Reading an antibody interface with a WYL domain protein

The surface our antibody covers is a stretch of strands, bordered by helices and loops and extending to the tail of the chain. It mixes aromatic side chains with exposed arginines, and it belongs to a WYL domain-containing protein from Pseudomonadota.

Target sequence: MNARRKIRLAYQDGSGSTSQRVVRPLGCFFWGQVWTLAAWCELRNDFRSFRIDRISSVNVLDAPIKNEPDKSLAQFLRKAGAPHL

Starting antibody variable domains: VH: QVQLVESGGGLIQPGGSLRLSCAASGFTFSSYGMSWVRQAPGKGLEWVSVINPFDLDDYADSVKGRFTISRDNSKNTLYLQMNSLRAEDTAVYYCARNLRFYTPGAYWGQGTLVTVSS VL: QSALTQPPSASGSPGQSVTISCTGTSSNIGGTNYVSWYQQHPGKAPKLMIYEVSKRPSGVPDRFSGSKSGNTASLTVSGLQAEDEADYYCSSFDLSLFLSVFGGGTKLTVL

Computed backbone of the complex, before any changes:
Amino acid sequence: MNARRKIRLAYQDGSGSTSQRVVRPLGCFFWGQVWTLAAWCELRNDFRSFRIDRISSVNVLDAPIKNEPDKSLAQFLRKAGAPHL
Amino acid sequence: QVQLVESGGGLIQPGGSLRLSCAASGFTFSSYGMSWVRQAPGKGLEWVSVINPFDLDDYADSVKGRFTISRDNSKNTLYLQMNSLRAEDTAVYYCARNLRFYTPGAYWGQGTLVTVSS
Amino acid sequence: QSALTQPPSASGSPGQSVTISCTGTSSNIGGTNYVSWYQQHPGKAPKLMIYEVSKRPSGVPDRFSGSKSGNTASLTVSGLQAEDEADYYCSSFDLSLFLSVFGGGTKLTVL
């Protein structure tokens, strides 16, 4: 079992603050030179994006991810794709 | 209709702290990235900080380590915490709703003045 | 020091056309179409005139046009009118920095 697992990130945000984050990884996106990780953040109970170059470590946890449509890559993409002007 | 209203500016001494607020209305706040942009008197626009809908934040080098952007989606409010203020931080501070890629869009507030002076 | 280079000033007579340049690098203007132009009158917030290189928001007259070639974006104001006298700023997303950068601004004078 456990085809997909939660991960713990050691992450430094844009302000220089460091933290540990437990997330459901959803996908990686390339932006020409920078990669971002789309994830569901367990602590924030919300979607997050992380710059991969700001992740100093990744630990795969023994905590499987259940299929929850509200916390899926598809839902992330719907939220990210809304028109903006 | 979309509205953005900045507040929290004022006169402060070097080394002090201020928190700016940007109250948003007329749109789904959580769906948009937001920027802080400043303009020193008689000078051009300078990008200060950005936060995307997924709370990925970034800062101009001149303010890194001193300023922190945040948002509270339950209050439709964007914040800029400014610490260790310097004279060169004196400016009108605008909040703006971003286009998809961290670029200020069509909707800006009218700005709040921050004066850092002894 | 601005990440994008604009001339400090430009001028034209009513009815003429003026083009303002904005030069960056392959990591910004040369590498992405997320290029915008803003007009700012004294004491006012900036107004978005052009986004995505050449698109106009609703309410911006078609005498404002944008383009880019290589690492240089251009804003052209045709049929120049007195109210076009303002400061103009370009901006671009930067793929290397993963953020937007501004030009230093151009003061457009209508003679």

Binder residues are labelled heavy or light, and all others are the target's. Numbering runs sequentially along each chain, without an antibody numbering scheme. Every structure and every effect on binding here is a computed estimate, untested by experiment. Each mutant is made from the running best and compared with it.

We begin with heavy F54L. This CDR-H2 phenylalanine nestles among F47, R48, S49, F76, K79 and A80, and its backbone hydrogen-bonds to that of S49. Is the mutant likely to gain or lose affinity?

Prediction: it is likely to lose a great deal. No reliable bound arrangement emerges, so we cannot read new contacts. Leucine is still hydrophobic, which suggests that this pocket needs the breadth of an aromatic ring. We keep F54.

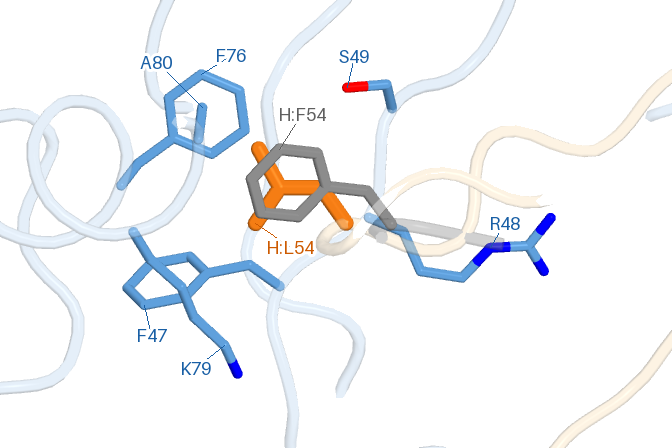
Heavy F54L beside F47, R48, S49, F76, K79 and A80, with the old side chain gray, the new one orange and target residues blue. Throughout, dashed lines are the polar contacts of just the one model drawn; the discussion ignores those that don't recur across predictions.

Take heavy Y32H/D57W. Heavy Y32, in CDR-H1, rests on H84. Heavy D57, in CDR-H2, hydrogen-bonds with G14 and R54 but lies near the like charge of D13. Would the pair be expected to compromise the binder's hold?

Prediction: yes, severely. Again the complex is too uncertain to interpret. Tryptophan may be too bulky for a small polar site, but either change could be responsible, and both are dropped.

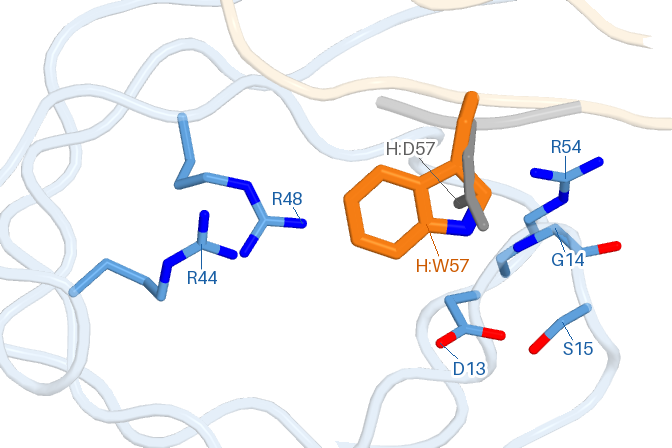
Heavy D57W with D13, G14, S15, R44, R48 and R54.

Consider heavy D58Y/A106T. Heavy D58, in CDR-H2, forms salt bridges with R51 and R54, while heavy A106, in CDR-H3, just grazes L85. Is predicted binding preserved?

Prediction: no, it is greatly reduced, with no trustworthy placement on the target. Removing a negative charge from between two arginines is a plausible cause, though we cannot clear the threonine. The starting design stands.

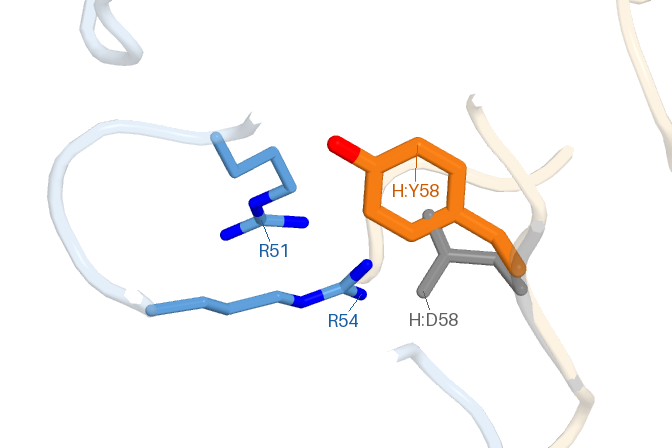
Heavy D58Y, laid onto the earlier design's pose, with R51 and R54.

Now we combine heavy L99Y with light L97K. The heavy leucine, in CDR-H3, lies against L85, the target's terminal residue; the light one, in CDR-L3, only brushes R51. Is modelled binding diminished?

Prediction: no, it is enhanced, and this becomes the running best. The tyrosine stays against L85, and the lysine remains marginal. Light L48 and light P57 also reach L85, while heavy F101 trades W31 for A80. Better enclosure of the tail may be the reason, although neither change can be credited alone.

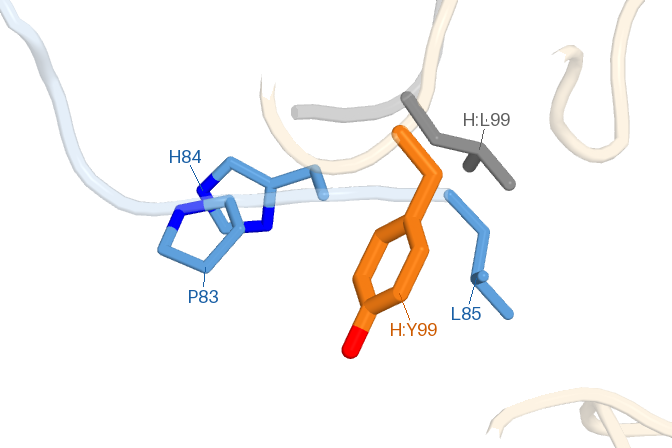
Heavy L99Y with P83, H84 and L85.

Light L95I alters a CDR-L3 leucine that skims W31, G32, Q33 and V34. Can you tell me whether this mutant should bind less or more avidly?

Prediction: more avidly, so we carry it forward. Isoleucine settles against G32 and Q33, and heavy F101 regains W31. The two side chains are isomers, so branching nearer the backbone probably just fits this loop better.

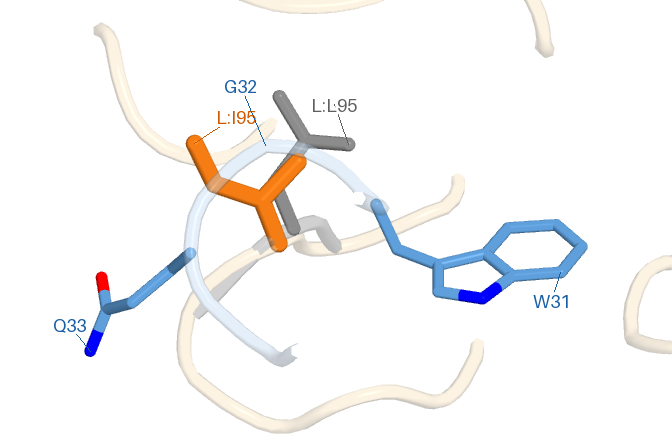
Light L95I with W31, G32 and Q33.

Heavy D55W replaces a CDR-H2 aspartate that forms a salt bridge with R44 and leans on R48. True or false: the binder is no longer expected to bind as well as the running best.

Prediction: false; it binds about as well. Tryptophan lies against both arginines, though heavy F54 loses a backbone hydrogen bond to R48, heavy L56 leaves T36 and heavy T68 leaves S15. Aromatic rings pair well with arginine, which may offset the lost bridge. The running best is unchanged.

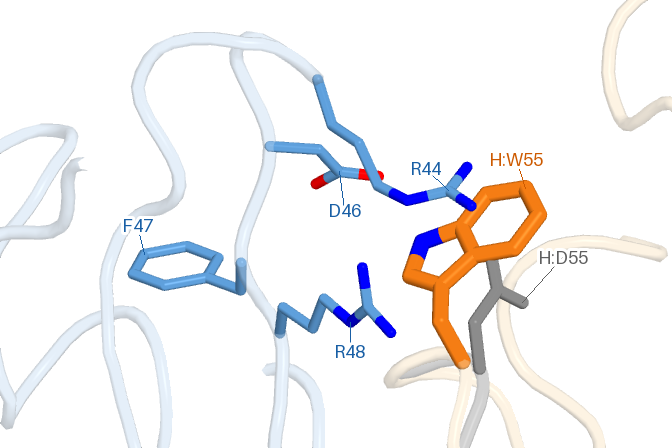
Heavy D55W with R44, D46, F47 and R48.

In heavy Y102Q, the old CDR-H3 tyrosine touches W31. Would you expect affinity to rise or fall?

Prediction: neither; it probably holds. Glutamine finds no lasting partner, while heavy D57 gains a salt bridge with R54. The tyrosine's contact seems dispensable, but without a gain we leave it in place.

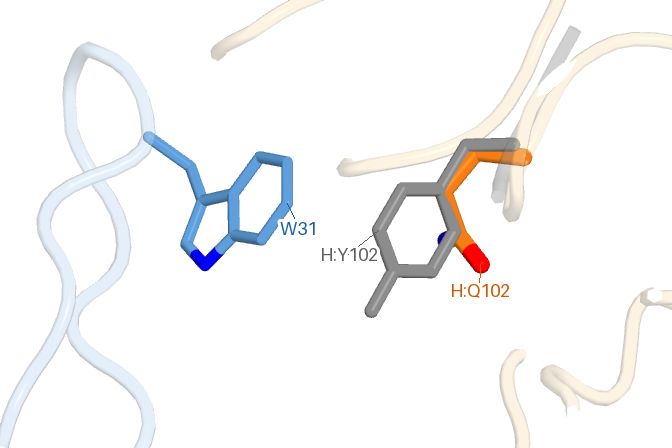
Heavy Y102Q with W31.

Try heavy D55W/D58E. Recall that heavy D55 pairs with R44, and heavy D58 with R51 and R54. Would this likely compromise the hold?

Prediction: unlikely; the hold would probably tighten, giving a new running best. Tryptophan covers R44 and R48 and now hydrogen-bonds to D46, and glutamate keeps both salt bridges. Heavy L56 slips off T36 and R51, and the heavy F54 bond to R48 goes. Since tryptophan alone makes little difference, we infer that glutamate's longer reach helps, either by itself or in partnership with the ring.

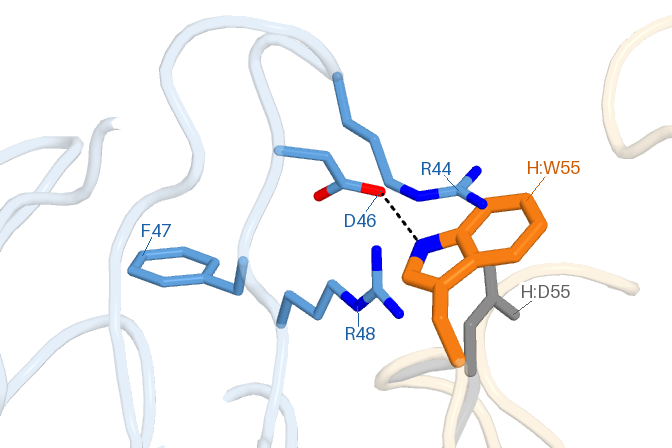
Heavy D55W in the double mutant, with R44, D46, F47 and R48.

Next we pair heavy S31T with light Y51F. The CDR-H1 serine has no persistent contact in the running best, and the framework tyrosine lies against L85. Does the model preserve binding?

Prediction: yes, essentially. Threonine is equally unengaged, and phenylalanine still meets L85, suggesting that the ring matters more than its hydroxyl. Neither change is retained.

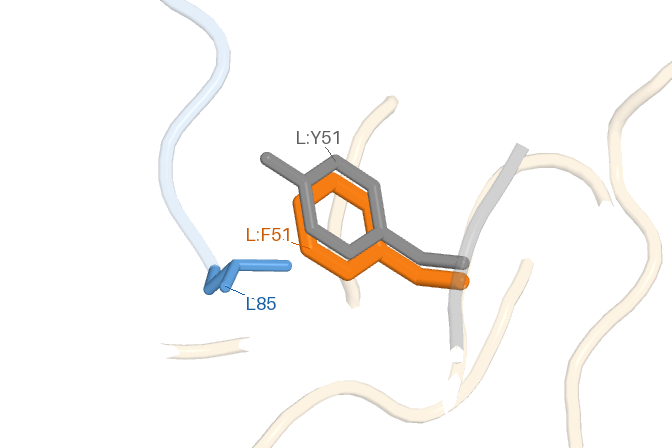
Light Y51F with L85.

Heavy F101Y adds a hydroxyl to a CDR-H3 ring that touches W31 and A80. Is predicted binding diminished?

Prediction: no, it is about the same. Tyrosine stays on A80 and hydrogen-bonds to its backbone but lets go of W31, while heavy L56 recovers R51. This looks like an even trade, and phenylalanine stays.

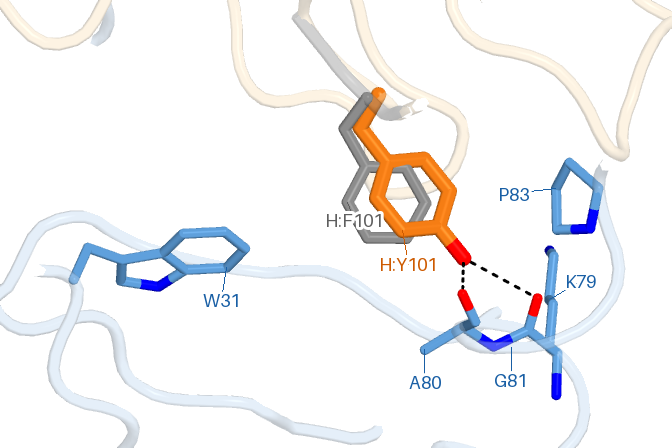
Heavy F101Y with W31, K79, A80, G81 and P83.

Light F98Y adds a hydroxyl in CDR-L3, where the ring sits among W31, V34, T36 and R51. Less avid or more avid, in the model?

Prediction: far less avid, and we discard it. Tyrosine loses T36, heavy F101 loses W31, and heavy A106 gives up both its packing and its backbone hydrogen bond with L85. The site probably has no room or partner for a hydroxyl, and accommodating one may shift the whole binder.

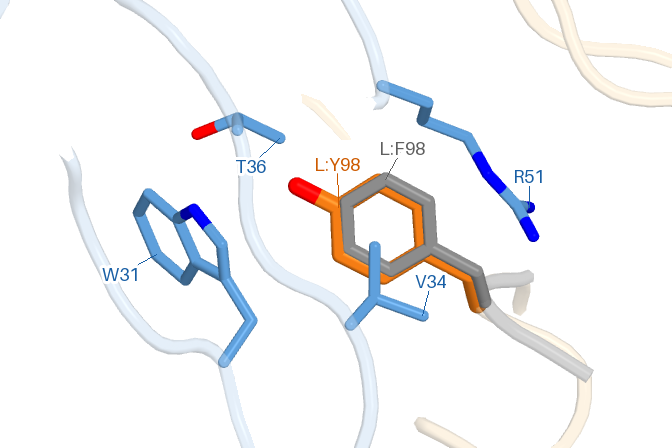
Light F98Y with W31, V34, T36 and R51.

Heavy Y99D/R100A changes CDR-H3 neighbors. The tyrosine rests on L85, and the arginine has no stable target contact in the running best. True or false: predicted binding falls.

Prediction: true, it binds less well and is set aside. Neither new residue engages the target. Heavy A106 leaves L85 and heavy F101 leaves A80, although heavy D57 gains a hydrogen bond to R54. Aspartate seems a poor companion for a leucine, but losing the arginine may also matter.

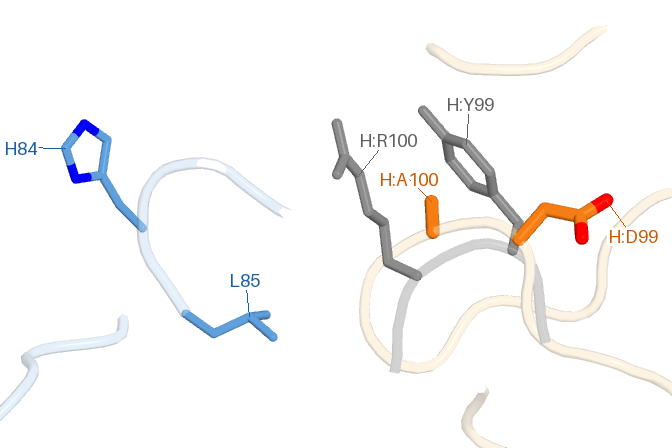
Heavy Y99D/R100A with H84 and L85.

With heavy F54S we return to the ring held between the F47–S49 strand and F76, K79 and A80. Is a gain or a loss of affinity likely?

Prediction: a loss, so F54 remains. Serine keeps the backbone bond to S49 and adds another hydrogen bond there, but no longer reaches F47, K79 or A80. Heavy W55 also leaves R44, and heavy D57 eases off G14. A hydrogen bond apparently cannot replace the ring. Yet serine costs less than leucine, so size alone is not the explanation.

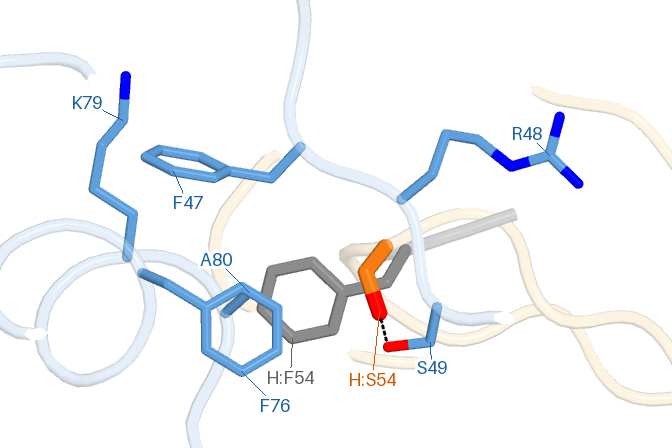
Heavy F54S with F47, R48, S49, F76, K79 and A80.

Heavy Y107F removes the hydroxyl from a CDR-H3 tyrosine lying against L85. Would you expect that to loosen the hold?

Prediction: unlikely; it probably stays the same. Phenylalanine keeps the contact, and heavy L56 picks up R51. The ring seems sufficient, and the running best does not change.

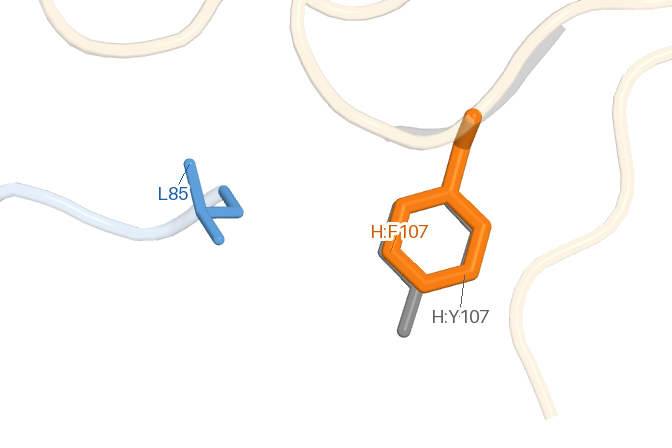
Heavy Y107F with L85.

Heavy F54D puts an acid in place of the ring that touches F47, F76 and A80, beside the basic R48 and K79. Is modelled binding preserved?

Prediction: no, it drops sharply, and the change is rejected. Aspartate hydrogen-bonds to S49 and touches R48, but loses F47, F76, K79 and A80, and heavy D57 again eases off G14. No salt bridge forms, so the mutant likely pays both for the missing ring and for a charge in a largely nonpolar pocket.

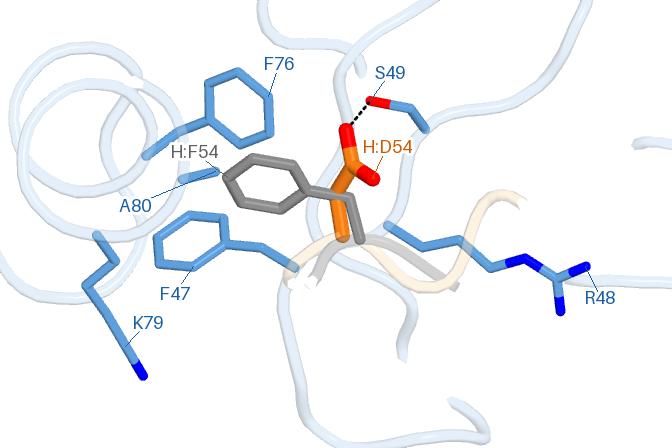
Heavy F54D with F47, R48, S49, F76, K79 and A80.

Light F93Y concerns a CDR-L3 ring in only glancing contact with W31. Is binding expected to diminish?

Prediction: yes, and we keep the phenylalanine. Tyrosine is just as peripheral, and heavy F101 loses W31. That same contact is lost without penalty in heavy F101Y, so the contacts do not really explain this result.

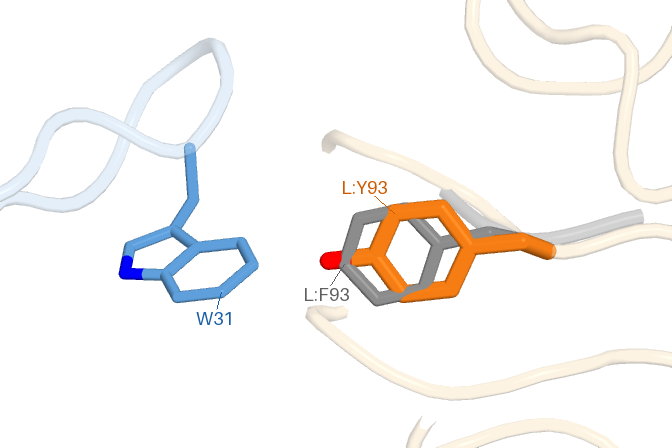
Light F93Y with W31.

Now join heavy W55F to light F98Y. The tryptophan engages R44, R48 and D46; the light phenylalanine meets W31, V34, T36 and R51. Should this mutant bind less or more avidly?

Prediction: much less avidly, and it is not kept. Heavy F55 retains only R48, and light Y98 misses T36, with the same losses at heavy F101 and heavy A106 as before. Light F98Y alone is enough for a large drop, so we cannot judge the heavy change separately.

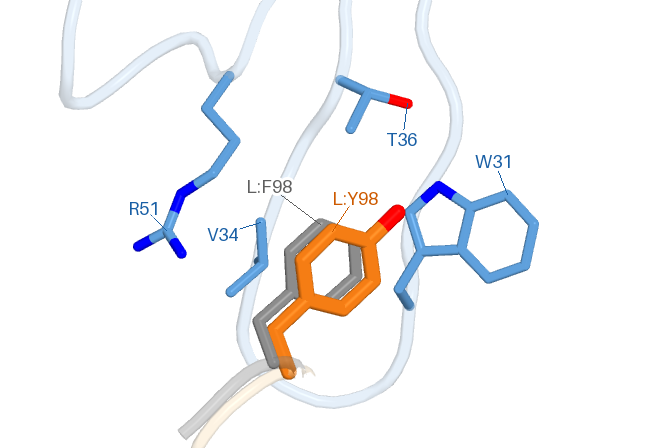
Light F98Y in the double mutant, with W31, V34, T36 and R51.

The overall best carries heavy D55W/D58E/L99Y and light L95I/L97K. It is predicted to bind far better than the start, with moderate confidence in the modelled interface.

Final sequences: VH: QVQLVESGGGLIQPGGSLRLSCAASGFTFSSYGMSWVRQAPGKGLEWVSVINPFWLDEYADSVKGRFTISRDNSKNTLYLQMNSLRAEDTAVYYCARNYRFYTPGAYWGQGTLVTVSS VL: QSALTQPPSASGSPGQSVTISCTGTSSNIGGTNYVSWYQQHPGKAPKLMIYEVSKRPSGVPDRFSGSKSGNTASLTVSGLQAEDEADYYCSSFDISKFLSVFGGGTKLTVL

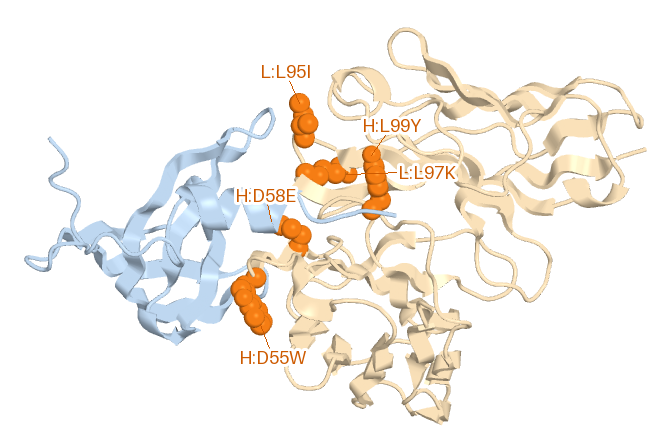
The whole final complex, with the target pale blue, the binder pale orange and side chains that differ from the start as orange spheres.

So what does this target want? The predictions favor phenylalanine at heavy 54, in the pocket by F47 and F76, and at light 98, against W31, V34 and T36. They favor an acid at heavy 58 facing R51 and R54, best seen as glutamate together with tryptophan at heavy 55 over R44 and R48. Isoleucine at light 95 suits the G32–Q33 loop. Around L85, the better designs have tyrosine at heavy 99, introduced alongside lysine at light 97, while either tyrosine or phenylalanine serves at heavy 107 and light 51. Heavy 101 also accepts either ring, and heavy 102 tolerates glutamine.

The predictions argue against leucine, serine or aspartate at heavy 54, and against a hydroxyl on light 98 or light 93. More tentatively, since these come only from paired changes, they discourage bulk at heavy 57, loss of the charge at heavy 58 and an acid at heavy 99.